Engineer: The target is a flavodoxin-like domain-containing protein from Methanomassiliicoccales.

Target sequence: MKVLVAFGTKYGSTVKVADAIATEMRDAGHEVDVVDLRERIPVEMDRYDLVVVGSPVFIGKWTKPSQEFLRRNAQALAERRVAMFVCCSDILFEEKVEAARRMYLDDVATSYGLAPMAMGMFGGEVDFNKYGMFTRFLLSKVGAREALEERGMEVSRPYDFHDWGHIRNWARELA

Starting minibinder: GKNPFSFGNPPDDDEPVVDAALDTVVAEYKKQGGKPDPELRRVMNEFFKKFPERYEEFLKRIQ

Predicted complex (target, then binder):
């Protein structure tokens, strides 16, 4: 199977989740192309049997490159197999997971006329010391301190909330 | 929904950060009754120095 894994990140060069999905699918015998949506490279959709598209979520929104990809390719995506995923901190809070799934996946898919065969919600890395002044201000005002304290977390430490077993299992089931 | 933090390290000039920062500045300005405390004043000064084109939007929204 020919697979496109497209991930829109503005938060550095690391696309670890997309790379893990691609690696798992290649190990299963699929041909996989990985595209960083920030590069705005035109994608020839006819070449792919499955498109896996994902984004980190920041303040309730997919990244702009990923939204532009969905908008520009909505018709082509609607005519083929699509899987969608997000990386979001809401997964750390059991009571928020269902609302996040609706808001970040179901509603987004509907807004572009998509019927994905699979949806994934994954974690990521966070290092509050690498945030700039405005992001740190945002976090201080949206109750981030309280959320961190509920999880036993400190703003002074980096954290890694990837569940690599979950991510690989999700990717394996796409085939 | 309210997302307490984001994975990765977004640069401060990324559009979602700039938009959310302005939203937060507006909300805090109104919450403080139009009399920004030292932290908000510092953030406002730096924000509108870097994004002067957003100042008219701010003025309309605190109306």
């Amino acid at each position: 199977m020919k697979v496109l894994v497209a991930f829109g990140t503005k938060y550095g060069s690391t696309v670890k989740v997309a790379d893990a999905i691609a690696t798992e699918m290649r190990d299963a015998g699929h041909e996989v192309d990985v595209v960083d949506l920030r590069e705005r490279i035109p994608v020839e959709m006819d070449r792919y049997d499955l498109v896996v598209v994902g984004s980190p979520v920041f303040i309730g929104k997919w990244t702009k490159p990923s939204q532009e990809f969905l908008r520009r390719n909505a018709q082509a995506l609607a005519e083929r197999r699509v899987a969608m995923f997000v990386c979001c901190s809401d997964i750390l809070f059991e009571e928020k997971v269902e609302a996040a799934r609706r808001m970040y996946l179901d509603d987004v898919a509907t807004s572009y006329g998509l019927a994905p065969m699979a949806m994934g919600m994954f974690g990521g890395e966070v290092d509050f010391n690498k945030y700039g002044m405005f992001t740190r201000f945002l976090l201080s005002k949206v109750g981030a301190r309280e959320a961190l304290e509920e999880r036993g977390m400190e703003v002074s430490r980096p954290y890694d909330f990837h569940d690599w077993g979950h991510i690989r299992n999700w990717a394996r089931e796409l085939a | 929904g309210k997302n307490p933090f984001s994975f990765g390290n977004p640069p401060d000039d990324d559009e979602p950060v700039v938009d959310a920062a302005l939203d937060t500045v507006v909300a805090e300005y109104k919450k403080q009754g139009g009399k920004p405390d030292p932290e908000l004043r510092r953030v406002m000064n730096e924000f509108f120095k870097k994004f002067p084109e957003r100042y008219e939007e701010f003025l309309k929204r605190i109306q």

Analyst: All structures and binding outcomes here are computer predictions, not measurements.

Engineer: The first round is Ala21→Tyr, in the binder's first helix. Alanine only grazes target Phe134, Phe137 and Leu138. What does a ring do there?

Analyst: Predicted affinity falls sharply, and the binder can no longer be placed reliably. The gap beside those hydrophobic residues is probably too small for tyrosine.

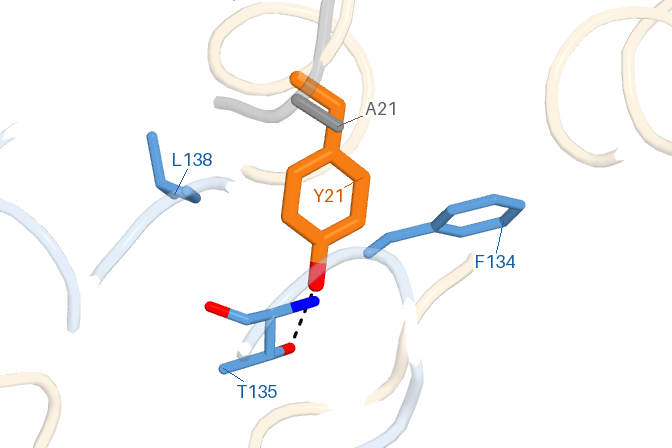
Ala21→Tyr near target Phe134, Thr135 and Leu138, with the old side chain gray, the new one orange and target residues blue. Each close-up shows one of several predicted models, with close polar atoms joined by dashes; only those that persist from model to model count as bonds in the text.

Engineer: What about Glu46→Ala/Phe47→Asp, in the second helix? Both old residues lean on target Phe134, and the glutamate also meets Met133.

Analyst: There is a large fall in predicted affinity, with no dependable pose. Putting a charge against a hydrophobic ring is a plausible cause, but the two mutations aren't separated.

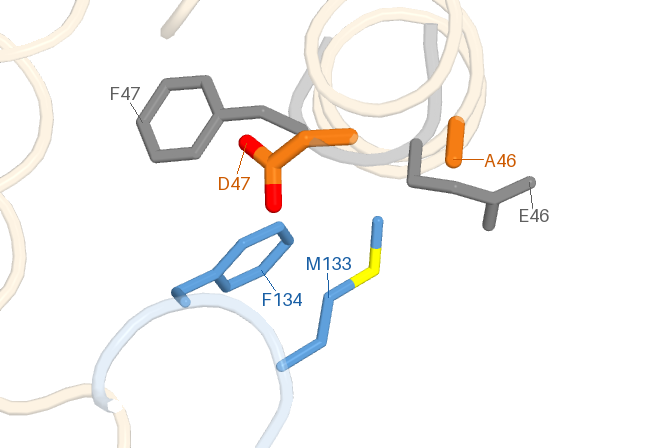
Glu46→Ala/Phe47→Asp laid onto the earlier pose, beside target Met133 and Phe134.

Engineer: Gly8→Ile sits in the binder's N-terminal loop, where glycine makes a backbone hydrogen bond with target Glu125.

Analyst: Predicted affinity is about level, so the starting design stays the running best. The pose shifts and isoleucine reaches target Cys88, Ser89 and Phe161, while binder Asn3, Pro4 and Phe5 lose contacts. Gains and losses may cancel.

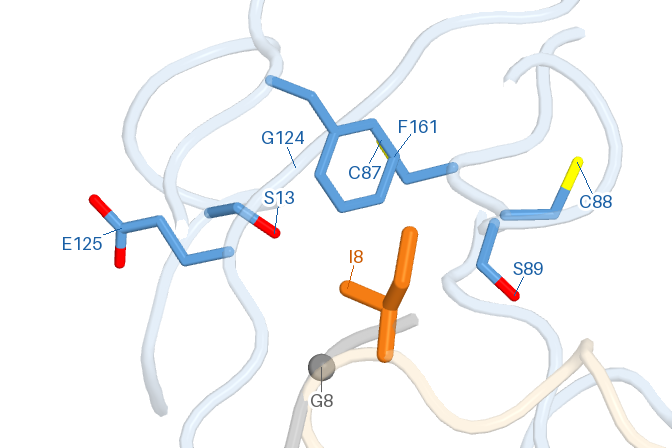
Gly8→Ile near target Cys88, Ser89, Glu125 and Phe161, with the old binder laid onto the new pose.

Engineer: And Val43→Asn/Phe51→Trp? Valine, in the second helix, touches target Met133 and Phe137, while the loop phenylalanine touches target Phe134.

Analyst: Predicted affinity falls, and the pose becomes uncertain. Asparagine brings a polar group to a greasy patch and tryptophan adds bulk, so either could be responsible.

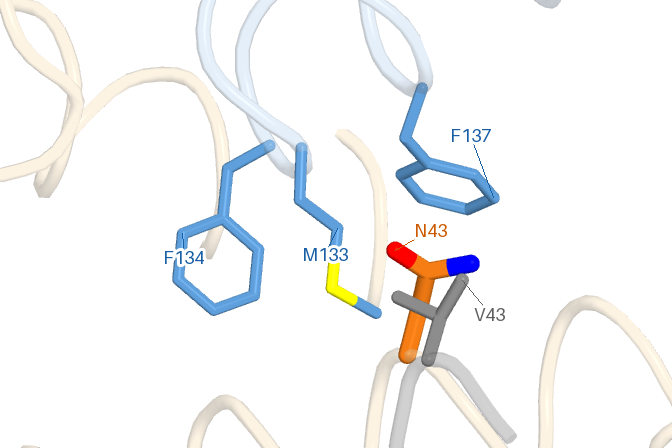
Val43→Asn beside target Met133, Phe134 and Phe137.

Engineer: Gly8→Thr/Pro10→Leu changes the loop twice. Glycine has its backbone bond to target Glu125, and proline rests against target Tyr11 and Phe58.

Analyst: The pair brings a steep fall in predicted affinity, leaving no trustworthy pose. Glycine allows unusual backbone angles and proline restricts them, so replacing both may disturb the loop's shape.

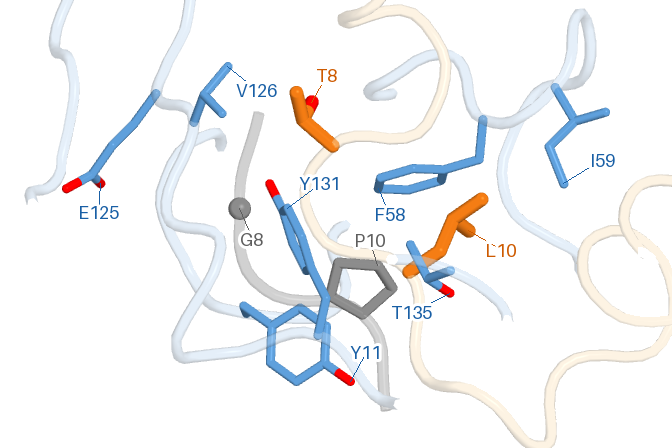
Gly8→Thr/Pro10→Leu near target Tyr11, Phe58 and Glu125.

Engineer: How does Phe7→Asp/Glu15→Leu fare? The loop phenylalanine nestles among target Cys88, Ser89, Gly123 to Glu125 and Phe161. The glutamate, in the first helix, forms a salt bridge with target Lys64.

Analyst: Predicted affinity falls. Aspartate instead hydrogen-bonds to target Thr9, Thr14 and the backbone between them, and leucine finds no lasting partner. Those bonds apparently don't repay the lost aromatic packing and salt bridge, though the cost can't be assigned to one mutation.

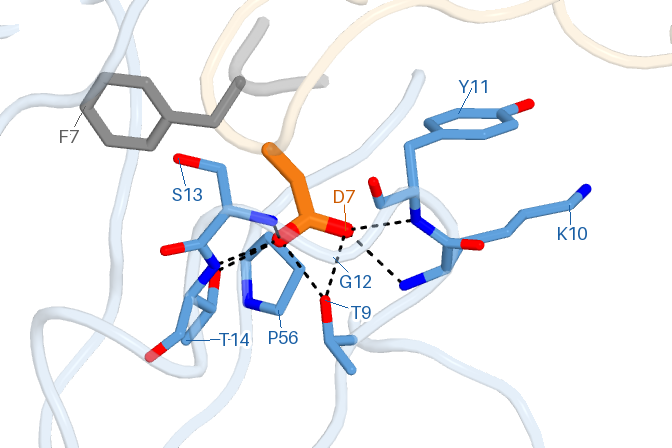
Phe7→Asp beside target Thr9 to Thr14 and Pro56, with the old binder laid onto the new pose.

Engineer: Ala21→Gly removes the methyl group that brushes target Phe134, Phe137 and Leu138.

Analyst: Here predicted affinity falls, and the binder's placement is doubtful. Glycine tends to destabilize helices and would leave a small void. With tyrosine also disfavored, the site seems to suit a small side chain.

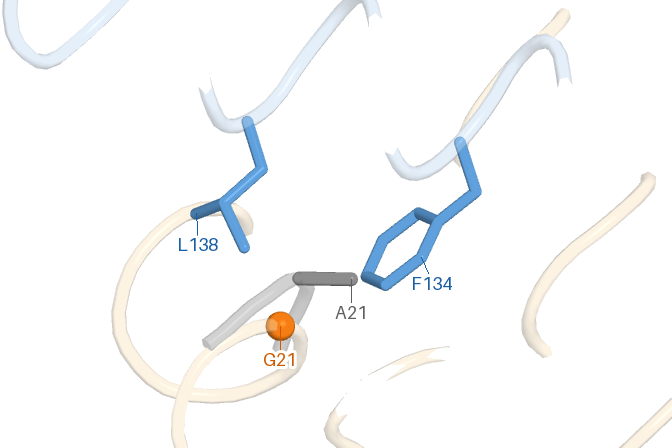
Ala21→Gly beside target Phe134 and Leu138.

Engineer: Then Asp12→Tyr, in the loop. Aspartate touches target Gly132 and Phe134, and hydrogen-bonds to the backbone of Met133, Phe134 and Thr135, plus the Thr135 side chain.

Analyst: The result is a fall in predicted affinity, without a reliable pose. The carboxylate probably caps the exposed backbone amides at the start of that target helix, which tyrosine is poorly built to do.

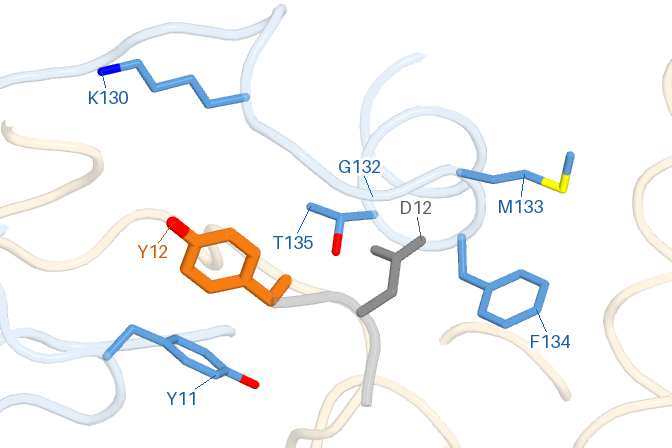
Asp12→Tyr near target Gly132, Met133, Phe134 and Thr135.

Engineer: Asp12→Ser/Ala20→Phe replaces that same aspartate, along with a first-helix alanine touching target Ile59 and Leu138.

Analyst: Predicted affinity falls a long way, and no pose is convincing. Serine may cap the target helix less well, phenylalanine may crowd the interface, or both.

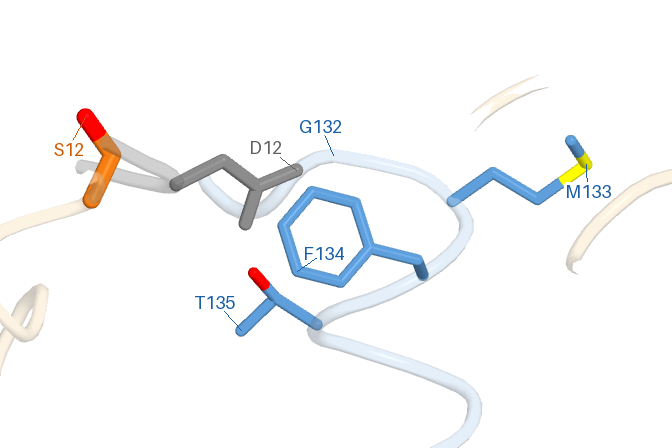
Asp12→Ser near target Gly132, Met133, Phe134 and Thr135.

Engineer: What happens with Asn3→Pro/Pro16→Asp? The loop asparagine hydrogen-bonds to target Ser89 and Asp90. The proline, early in the first helix, just skims target Phe58.

Analyst: Predicted affinity rises sharply, and this becomes the running best. Binder Pro3 makes only glancing contacts, but Asp16 lies against target Phe58, Thr63 and Lys64 and hydrogen-bonds to the Lys64 backbone. Binder Glu15 gains a salt bridge with target Arg40, although binder Pro10 loses its contacts. The acid likely suits this basic patch, and the new proline may stiffen the loop, so the credit stays with the pair.

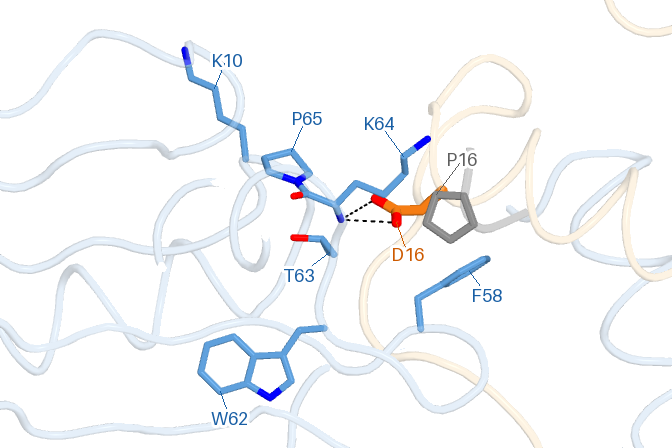
Pro16→Asp beside target Phe58, Thr63, Lys64 and Pro65.

Engineer: On that new background, Glu46→Gln removes a charge from a residue touching target Met133.

Analyst: Predicted affinity hardly moves, so the mutation isn't kept. Glutamine holds the same contact, suggesting it doesn't depend on charge. Binder Pro10 regains target Tyr11 and Phe58, with no evident benefit.

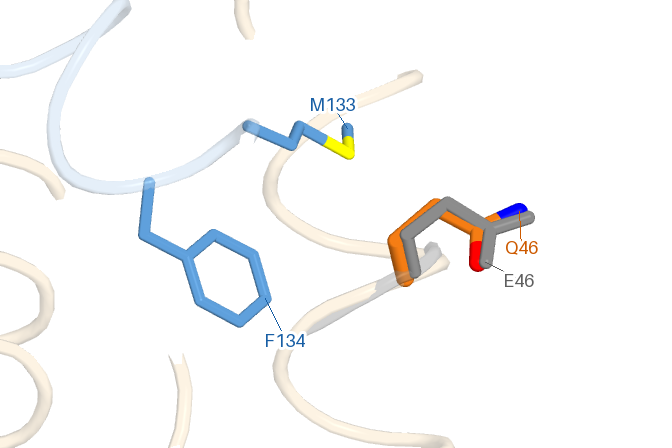
Glu46→Gln beside target Met133 and Phe134.

Engineer: Gly8→Ser puts a small polar side chain on the residue whose backbone bonds to target Glu125. What follows?

Analyst: Predicted affinity rises, and Ser8 joins Pro3 and Asp16 in the running best. Serine sits against target Pro56. Binder Phe5 gains target Phe161, while binder Phe7 adds target Val126 and a backbone bond to Ser13, though binder Asn9 gives up some contacts. Serine may be small enough to settle the loop, whereas the bulkier isoleucine moved the pose for no net gain.

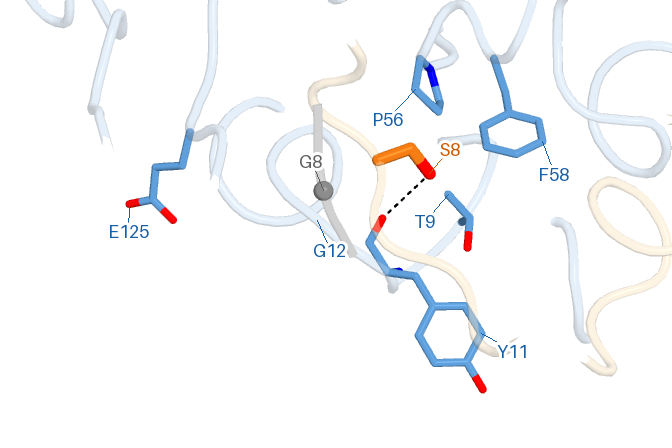
Gly8→Ser near target Tyr11, Pro56, Phe58 and Glu125.

Engineer: Gly1→Asp is at the binder's tip, which has only slight contact with target Lys96.

Analyst: Predicted affinity is essentially unchanged, and glycine stays. Aspartate's contact with the lysine is just as faint, perhaps because the terminus is too mobile to hold a salt bridge.

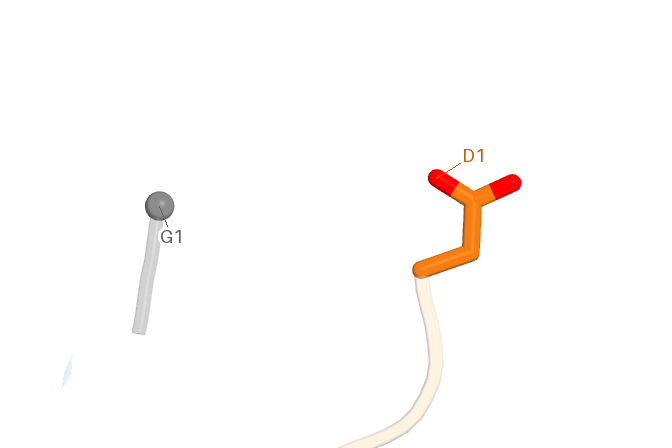
Gly1→Asp with the old binder laid onto the new pose and no target residue close enough to draw.

Engineer: And Asp16→Ser? Aspartate contacts target Phe58, Thr63 and Lys64, with a hydrogen bond to the lysine's backbone.

Analyst: That gives a large fall in predicted affinity. Serine scarcely reaches target Phe58 and Lys64, the hydrogen bond disappears, and binder Asp14 loses its salt bridge to target Arg38. Aspartate's reach and charge appear to anchor this region, which supports a role for it in the earlier paired gain.

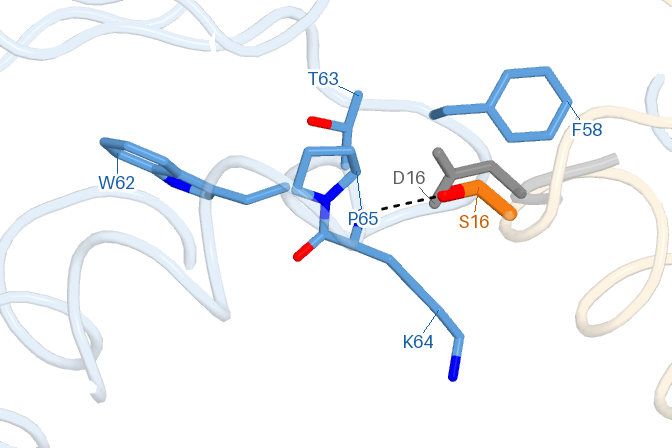
Asp16→Ser beside target Phe58, Thr63 and Lys64.

Engineer: Glu46→Asp shortens a side chain that, in the running best, touches target Met133 and Phe134.

Analyst: Predicted affinity holds steady, and the running best stands. Aspartate keeps only target Met133, while binder Lys50 picks up Phe134. As with glutamine, the position looks tolerant of conservative changes.

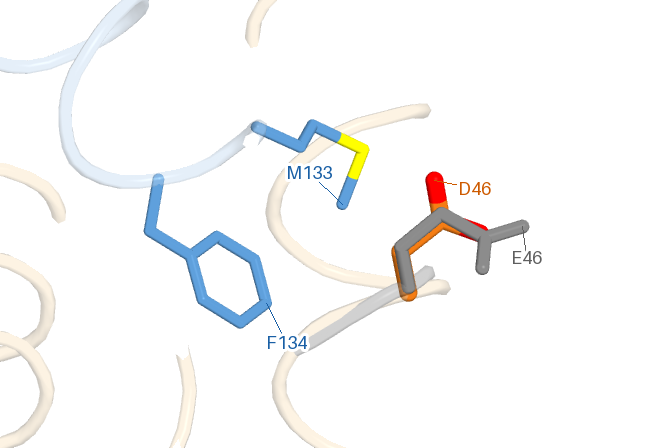
Glu46→Asp beside target Met133 and Phe134.

Engineer: What does Pro10→Leu do alone? The proline now lies against target Tyr11 and Phe58.

Analyst: Predicted affinity falls steeply. The pose shifts, leucine meets target Lys10 and Tyr11, and binder Phe5 loses its hold on target Ser89 and Leu92. New salt bridges from binder Asp14 and Asp16 to target Lys10 don't compensate. Proline's rigidity probably keeps the loop aligned. Its loss could also explain the earlier pairing with Gly8→Thr, though that background differs.

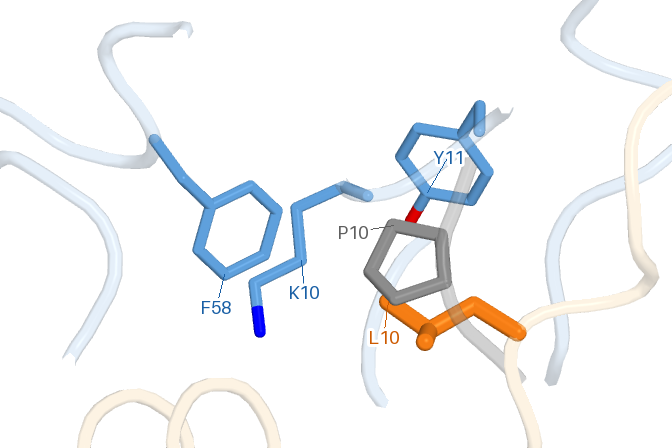
Pro10→Leu near target Lys10, Tyr11 and Phe58.

Engineer: Phe5→Gly removes a loop ring surrounded by target Ser89, Leu92, Val126, Phe128, Leu148, Met153 and Phe161. The residue's backbone also bonds to Ser89.

Analyst: A large fall in predicted affinity follows. Glycine retains only the backbone bond, and binder Ser6 and Phe7 lose backbone bonds to target Tyr131 and Ser13, respectively. The ring likely both fills a hydrophobic pocket and positions its neighbors.

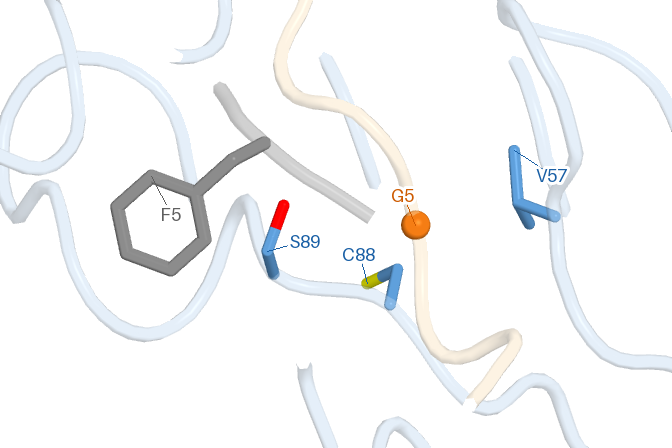
Phe5→Gly near target Val57, Cys88 and Ser89, with the old binder laid onto the new pose.

Engineer: Which design comes out best overall?

Analyst: The one carrying Asn3→Pro/Gly8→Ser/Pro16→Asp. Its predicted affinity is far above the starting design's, and its interface is modelled with confidence.

Final sequence: GKPPFSFSNPPDDDEDVVDAALDTVVAEYKKQGGKPDPELRRVMNEFFKKFPERYEEFLKRIQ

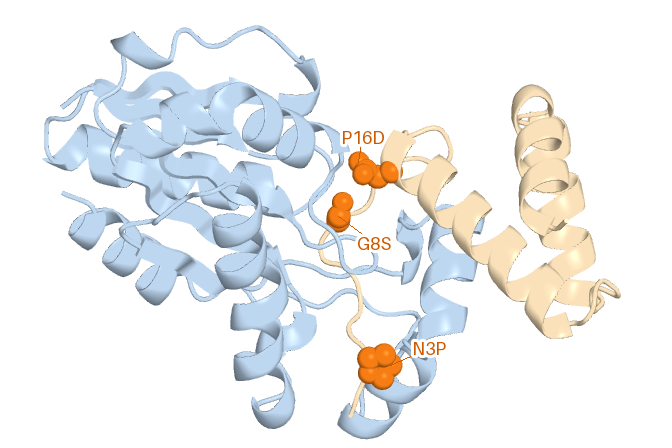
The whole final complex, with the target pale blue, the binder pale orange and side chains that differ from the start as orange spheres.

Engineer: So what does this target want from a binder?

Analyst: In the binder's loop, the predictions favor a large hydrophobic ring at position 5, a small serine at 8 and a rigid proline at 10. Phe7 also looks worth keeping, though it is only changed in a pair. They favor aspartate at 12, against the backbone of target Met133 and Phe134, and at 16, beside target Lys64. Binder Asp14, Glu15 and Asp19 add salt bridges to target Arg38, Arg40 and Lys64, respectively.

Against the target's hydrophobic patch of Met133, Phe134, Phe137 and Leu138, they favor alanine at binder position 21. Less certainly, since the evidence comes from paired mutations, they favor keeping binder Ala20, Val43 and Phe47. Positions 1 and 46 offer some freedom. The predictions argue against emptying the Phe5 pocket, loosening the loop at Pro10, replacing either anchoring aspartate, or bringing bulk or polar groups into the close hydrophobic contacts of the helices.